Interviewer: What is the target?

Designer: It is the ribosomal silencing factor RsfS from Opitutae, or possibly one domain of it.

Interviewer: These are the sequences.

Target: MSEEKNILNDLGEVKEELKLIIEVLEDKKGNDIRIFDIREQSSVTDFVILVSAISEPHAKALKINLDKMIQEKGIPVIGNDNESSSGWMVLDAFNFMVHIQTTEMRSFYELEELWKDAVEVDFS

Starting binder, a 67-residue minibinder: SRLFLRRAIRLIREAERMEERLQDARDEAARSGDDARERFERFRRAAEEYIDILFYFAGQALERALQ

Predicted complex (target, then binder):
Amino acid sequence: MSEEKNILNDLGEVKEELKLIIEVLEDKKGNDIRIFDIREQSSVTDFVILVSAISEPHAKALKINLDKMIQEKGIPVIGNDNESSSGWMVLDAFNFMVHIQTTEMRSFYELEELWKDAVEVDFS
Amino acid sequence: SRLFLRRAIRLIREAERMEERLQDARDEAARSGDDARERFERFRRAAEEYIDILFYFAGQALERALQ
């Protein structure tokens, strides 16, 4: 509890970037948003964000609007999985990896199982 | 370009760590009953796809590092 709280307090800039990501996803009606702090489990990224979309066009809309915000704010990105036809799109922005999945893909893969030992961030 | 090369190495290492977790889960399921097998299958589906994603982004990062 207190250790996790202190870690978040030390992440000022990253916390602001998380806020921007979540605001875009919520504004565009992304569902079931979950955030995992995986800094203790991974050296590749700090946070994984999962969001569900009701359809592939909706997932694409979430991705497009997220890309716009990323570009506008100058947040560095490694790459995008823009060619996915599976209903699962990924944005890798160094400190964050955002997984956008249709509800069907979210239920089928249950990606949360990979990070069940990680701290889940409650961002409201 | 050193940023992208370091990122690629970390993505590959993360994929390798996930592969190890997958093998450990497979071995555990082989020793256990039906419930462990079903939990393994859910984990396997997610882990295999995540590994593919990590390697894909590692390739992207390597490409950027060589530019």

Where do they meet?

Designer: Two binder helices lie across the target's strand residues, including I78, D81, W88, V90 and D92, its loops around V44 and F94, and its helical residues near L114. The structures are models, and every effect on binding is calculated rather than measured. Each step mutates the template, meaning the best binder so far.

Interviewer: What does R10→A + A61→M do?

Designer: The pair is predicted to strengthen binding and becomes the template. On the binder's first helix, R10 rests against target V44, which alanine only grazes. On the second, M61 settles against target I78, which A61 hardly reaches. Binder F57 also picks up target M97. Extra hydrophobic contact could help, but neither mutation can take the credit alone.

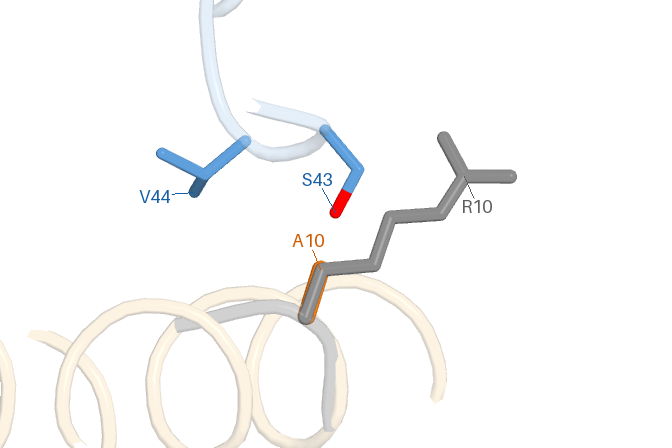
R10→A beside target S43 and V44, with the old side chain gray, the new one orange and target residues blue. In every panel, a dashed line is a polar contact in that particular model; the discussion ignores those that don't recur across predictions.

Interviewer: What about R7→Q?

Designer: Predicted affinity decreases, so the template stays. Binder R7 forms a salt bridge with target D92 and hydrogen bonds to the backbone of V44 and F94. The shorter, neutral glutamine keeps the V44 bond and still touches I78 and F94, but loses the salt bridge and the F94 bond. Charge and reach both seem useful here.

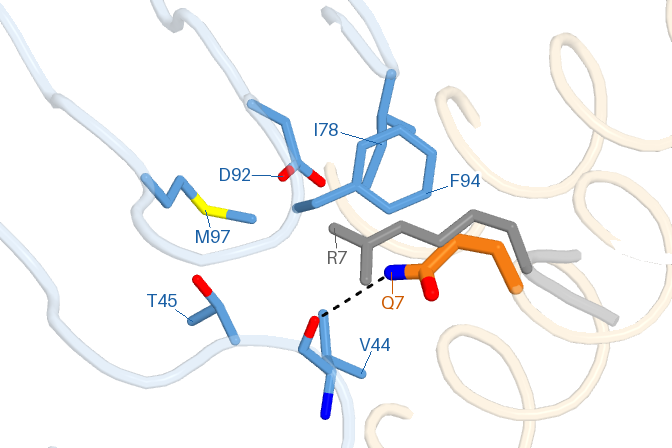
R7→Q with target V44, I78, D92 and F94.

Interviewer: And A10→L?

Designer: Predicted binding is essentially unchanged, and A10 stays. Leucine, like alanine, only brushes target S43 and V44, so its added bulk apparently finds nothing to fill.

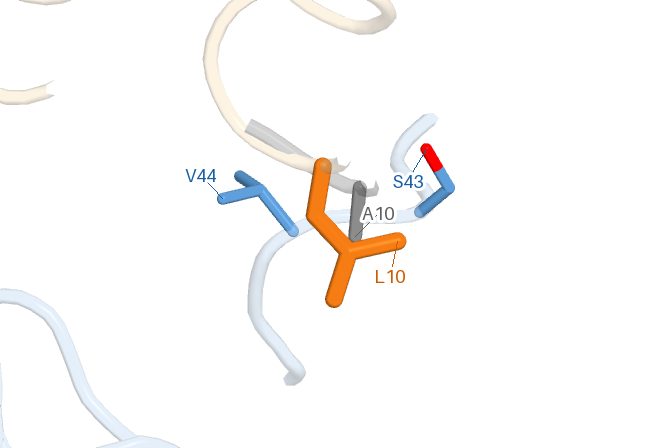
A10→L beside target S43 and V44.

Interviewer: How does R17→S + I53→S fare?

Designer: It is predicted to weaken binding greatly and is dropped. In the template, binder R17 hydrogen bonds to target S43, while I53 lies against target W88 and V90. The variant cannot be placed reliably, so its contacts are unknown. A small polar serine is plausibly a poor match for that hydrophobic patch, though losing R17 may contribute.

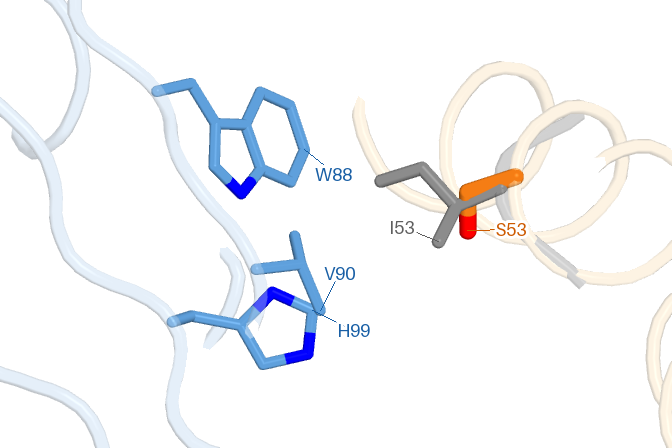
I53→S, overlaid on the template's pose, with target W88, V90 and H99.

Interviewer: What happens with Y56→F?

Designer: The modelled interface is about as good as before, and the tyrosine stays. It skims target N80 and D81, whereas phenylalanine sits more firmly against D81. Elsewhere, binder R7 loses its bond to target F94, and binder R45 leaves target Y109. The hydroxyl appears to matter little.

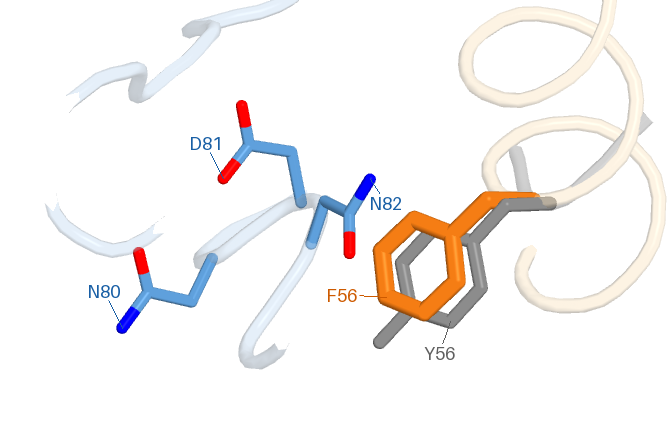
Y56→F near target N80 and D81.

Interviewer: And L54→V + F57→Y?

Designer: This variant is predicted to bind more weakly and is set aside. Binder L54 has a light touch on target M97 that valine loses. Binder F57 spreads over target G79, N80, V90, D92 and M97. Tyrosine adds a hydrogen bond to the V90 backbone but gives up N80 and M97. The bond may not repay the lost packing, although the two mutations cannot be separated.

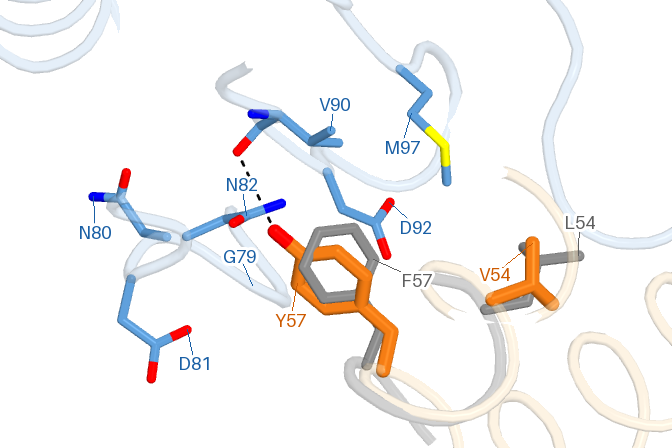
L54→V + F57→Y with target G79, N80, V90, D92 and M97.

Interviewer: What comes of E49→G?

Designer: Predicted affinity increases, making this the new template. Binder E49 presses against target W88 and Y109, while glycine scarcely meets them. Glycine usually destabilizes a helix, but removing a carboxylate from an aromatic surface may spare the cost of stripping away its water. Other contacts shift both ways: binder E14 gains a bond to the target's S43 backbone, while binder R42 loses its salt bridge to target E110. The cause therefore remains uncertain.

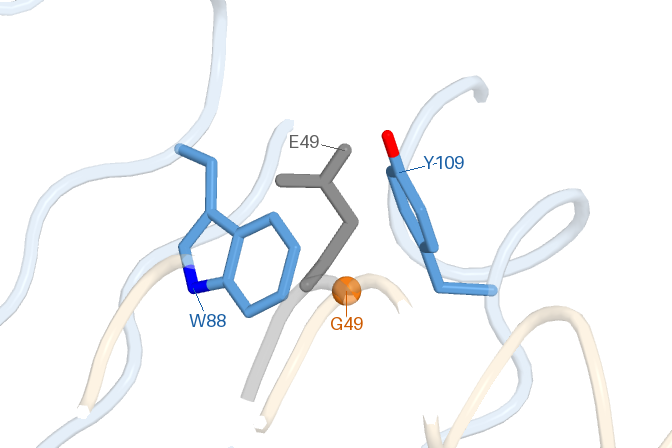
E49→G beside target W88 and Y109.

Interviewer: What about E14→P + R21→K?

Designer: The modelled interface deteriorates sharply, so neither is kept. Binder E14 hydrogen bonds to target S42 and S43, while proline retains only contact with V44 and probably distorts the helix. Binder R21 bonds to the backbone of target L114, but lysine finds no lasting partner. Either loss could matter.

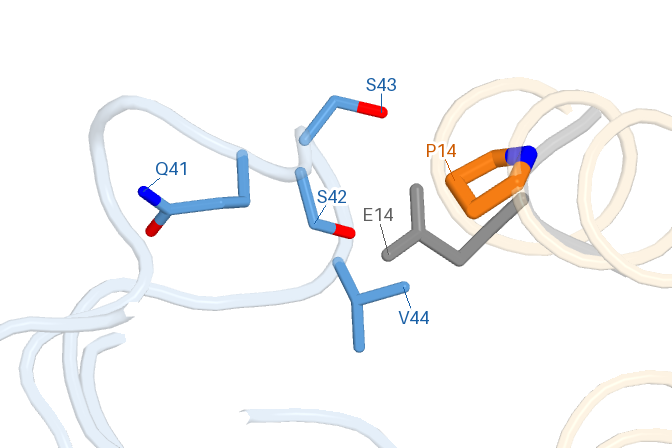
E14→P against target S42, S43 and V44.

Interviewer: And L3→F + Y50→R?

Designer: Predicted affinity decreases steeply, and the template stands. Binder L3 lies against target I78 and F94, and binder Y50 against target H99, L114 and W115. No dependable pose emerges for the variant. Putting a charge into the largely hydrophobic surroundings of Y50 looks costly, but this step alone cannot establish that.

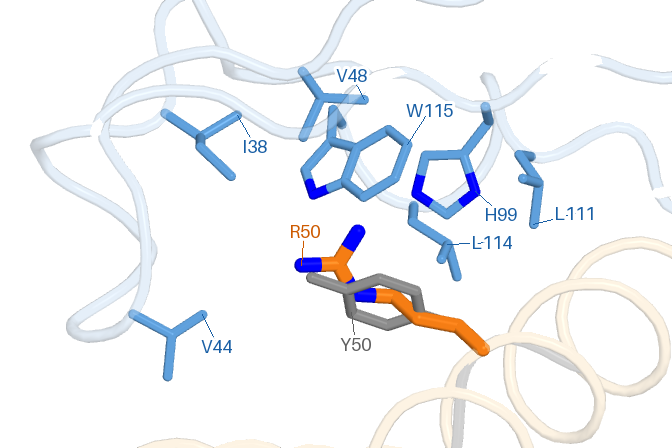
Y50→R, overlaid on the template's pose, with target H99, L114 and W115.

Interviewer: What does L3→F + Y56→K give?

Designer: It is predicted to bind more tightly, and both mutations enter the template. Binder F3 covers target I78 and F94, as leucine does. Binder K56 keeps the tyrosine's contact with target D81 and adds a salt bridge, which neither aromatic residue tried there can offer. That is an appealing explanation, though F3 may share the credit. Its acceptance here also points to Y50→R as the likelier problem in the previous step.

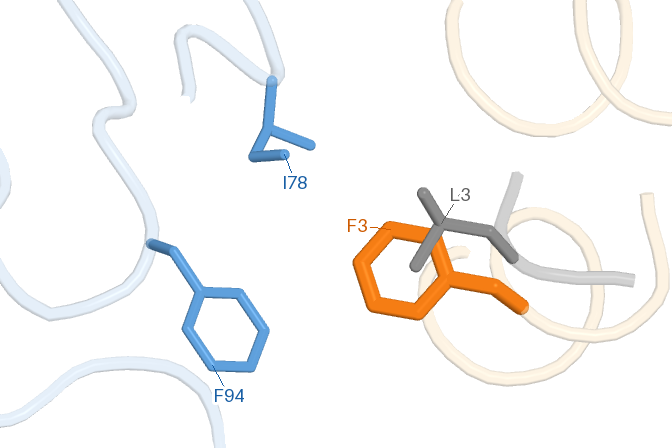
L3→F with target I78 and F94.

Interviewer: How about E14→M + Y50→L?

Designer: Together they are predicted to weaken binding severely and are discarded. Methionine at binder position 14 still touches target S42 and V44, but cannot reproduce glutamate's hydrogen bonds to S42 and S43. Leucine at 50 keeps target L114 and W115 but loses H99. Hydrophobic contact alone seems insufficient at one or both positions.

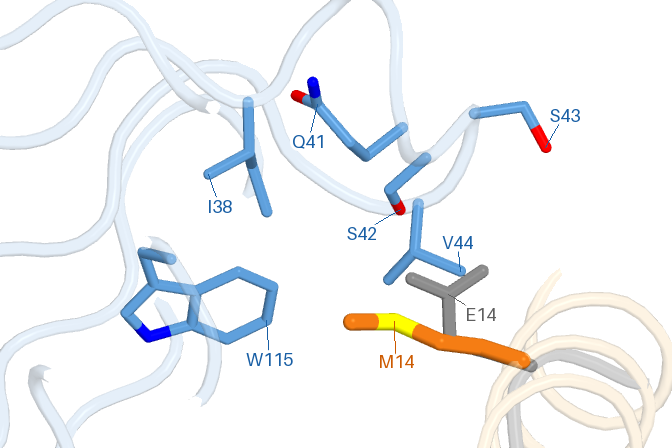
E14→M with target S42, S43 and V44.

Interviewer: And R17→H + R45→I?

Designer: Predicted affinity hardly moves, so both arginines stay. Histidine loses binder R17's hydrogen bonds to target Q41 and S43. Isoleucine trades binder R45's bond to the target's F108 backbone and its E110 salt bridge for packing across F108 and Y109. These polar contacts seem replaceable, which casts more suspicion on I53→S in the earlier serine pair.

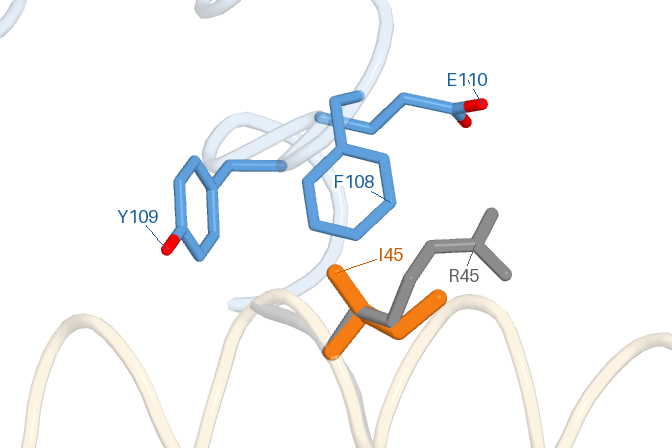
R45→I beside target F108, Y109 and E110.

Interviewer: What follows from R7→Y + E14→S?

Designer: The variant is predicted to bind far more weakly and is not retained. Tyrosine at binder position 7 preserves the bond to the target's V44 backbone and packs well, but, like glutamine, lacks the D92 salt bridge. Serine at 14 seems too short to hold the target's S42 and S43. Every E14 replacement accompanies a large predicted loss, though always alongside another mutation.

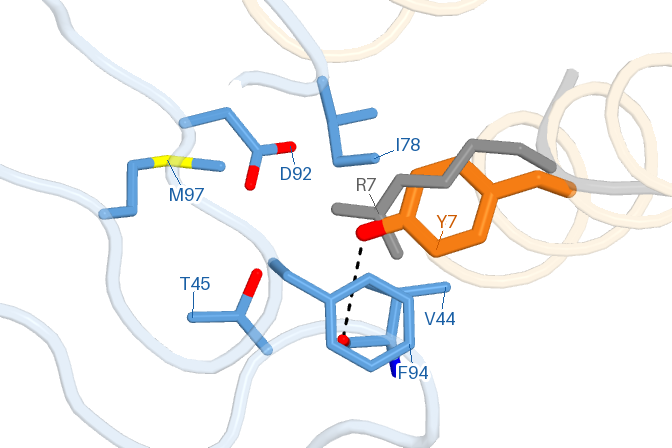
R7→Y with target V44, I78, D92 and F94.

Interviewer: What about D27→E?

Designer: There is no appreciable change in predicted binding, and D27 remains. Neither acid makes lasting contact with the target from this spot on the binder's first helix.

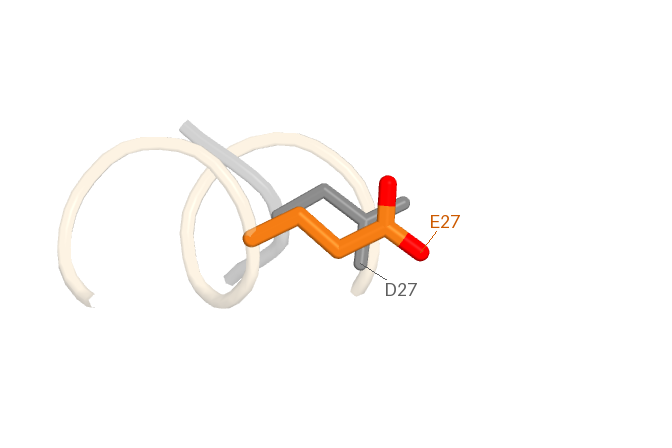
D27→E, with no target residue near enough to draw.

Interviewer: And F3→T + A46→V?

Designer: The modelled interface deteriorates greatly, leaving the template as it is. Threonine loses binder F3's hold on target I78 and F94. Valine at binder position 46 keeps target L111 and L114 and adds Y109, but nearby binder F43 comes away from L114. Lost hydrophobic cover at 3, crowding at 46, or both could be responsible.

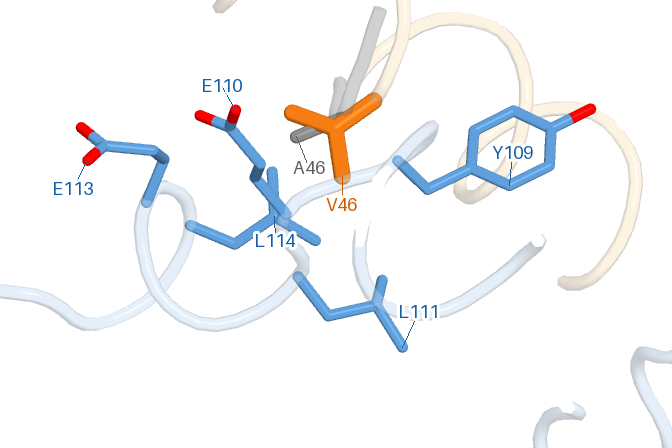
A46→V among target Y109, L111 and L114.

Interviewer: What does M61→A do?

Designer: This reversal is predicted to strengthen binding and is carried forward. The binder loses methionine's contact with target I78, while its R64 gains a hydrogen bond to the target's V77 backbone. Perhaps the smaller residue lets the helix end settle closer. The first step's gain may thus owe more to R10→A, although the surrounding sequence now differs.

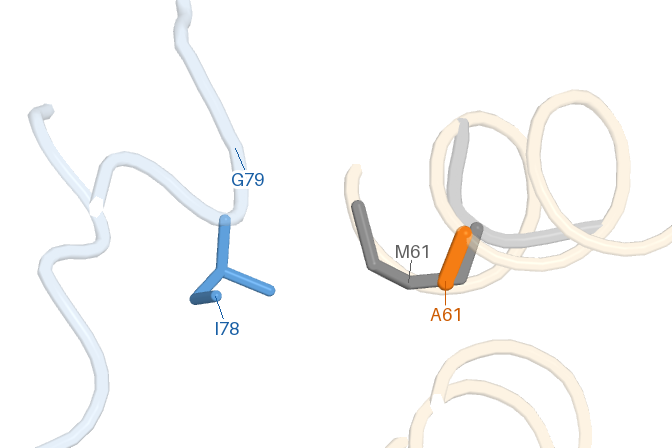
M61→A near target I78 and G79.

Interviewer: How does L11→Y + F40→Y compare?

Designer: Predicted affinity stays about level, and neither is adopted. Tyrosine at binder position 11 keeps leucine's contact with target V44 and adds a hydrogen bond to D92, but binder R7 loses its packing against target V44 and F94. These effects may cancel. Binder position 40 has no persistent target contact with either ring.

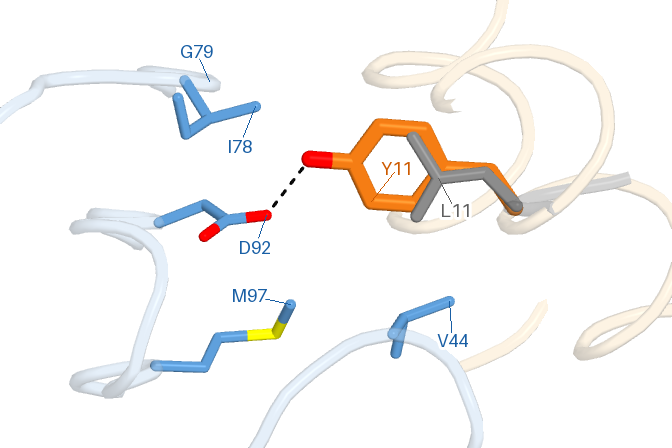
L11→Y with target V44 and D92.

Interviewer: And Q60→S?

Designer: The modelled interface neither improves nor deteriorates appreciably, so Q60 stays. Serine loses its hydrogen bond to the target's N80 backbone, and binder R64 loses the one to target V77, while binder R42 regains its salt bridge with target E110. These peripheral contacts appear exchangeable.

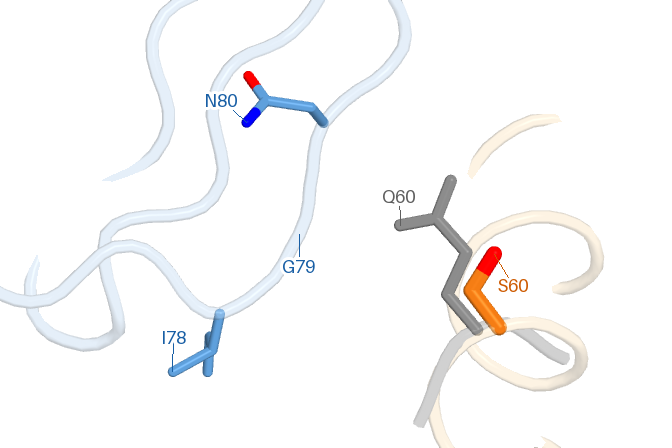
Q60→S near target I78, G79 and N80.

Interviewer: Which design comes out best overall?

Designer: The template carrying L3→F + R10→A + E49→G + Y56→K, with position 61 back at alanine. It is predicted to bind far more tightly than the start, with a confidently modelled interface.

Its sequence is: SRFFLRRAIALIREAERMEERLQDARDEAARSGDDARERFERFRRAAEGYIDILFKFAGQALERALQ

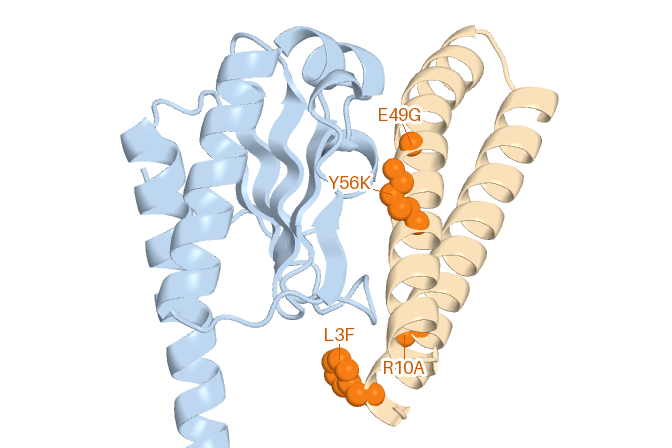
The final complex, with the target pale blue, the binder pale orange and side chains that differ from the start as orange spheres.

Interviewer: So what does this target want from a binder?

Designer: The predictions favor hydrophobic cover with a few well-placed charges. On the binder's first helix, that means a large hydrophobic residue at 3 for target I78 and F94, arginine at 7 for target D92, and glutamate at 14 for target S42 and S43. On the second, they favor Y50 against target H99, L114 and W115, I53 against target W88 and V90, F57 over target G79 and V90, and lysine at 56 for target D81. Much of this rests on paired mutations, so individual contributions are uncertain.

Small residues suit binder positions 49 and 61, and alanine suffices at 10 and 46. The predictions argue against neutralizing R7, replacing E14, putting small polar residues at 3 or 53, or placing a charge at 50 or glutamate at 49. An extra hydrogen bond seems to offer little when it comes at the expense of existing packing.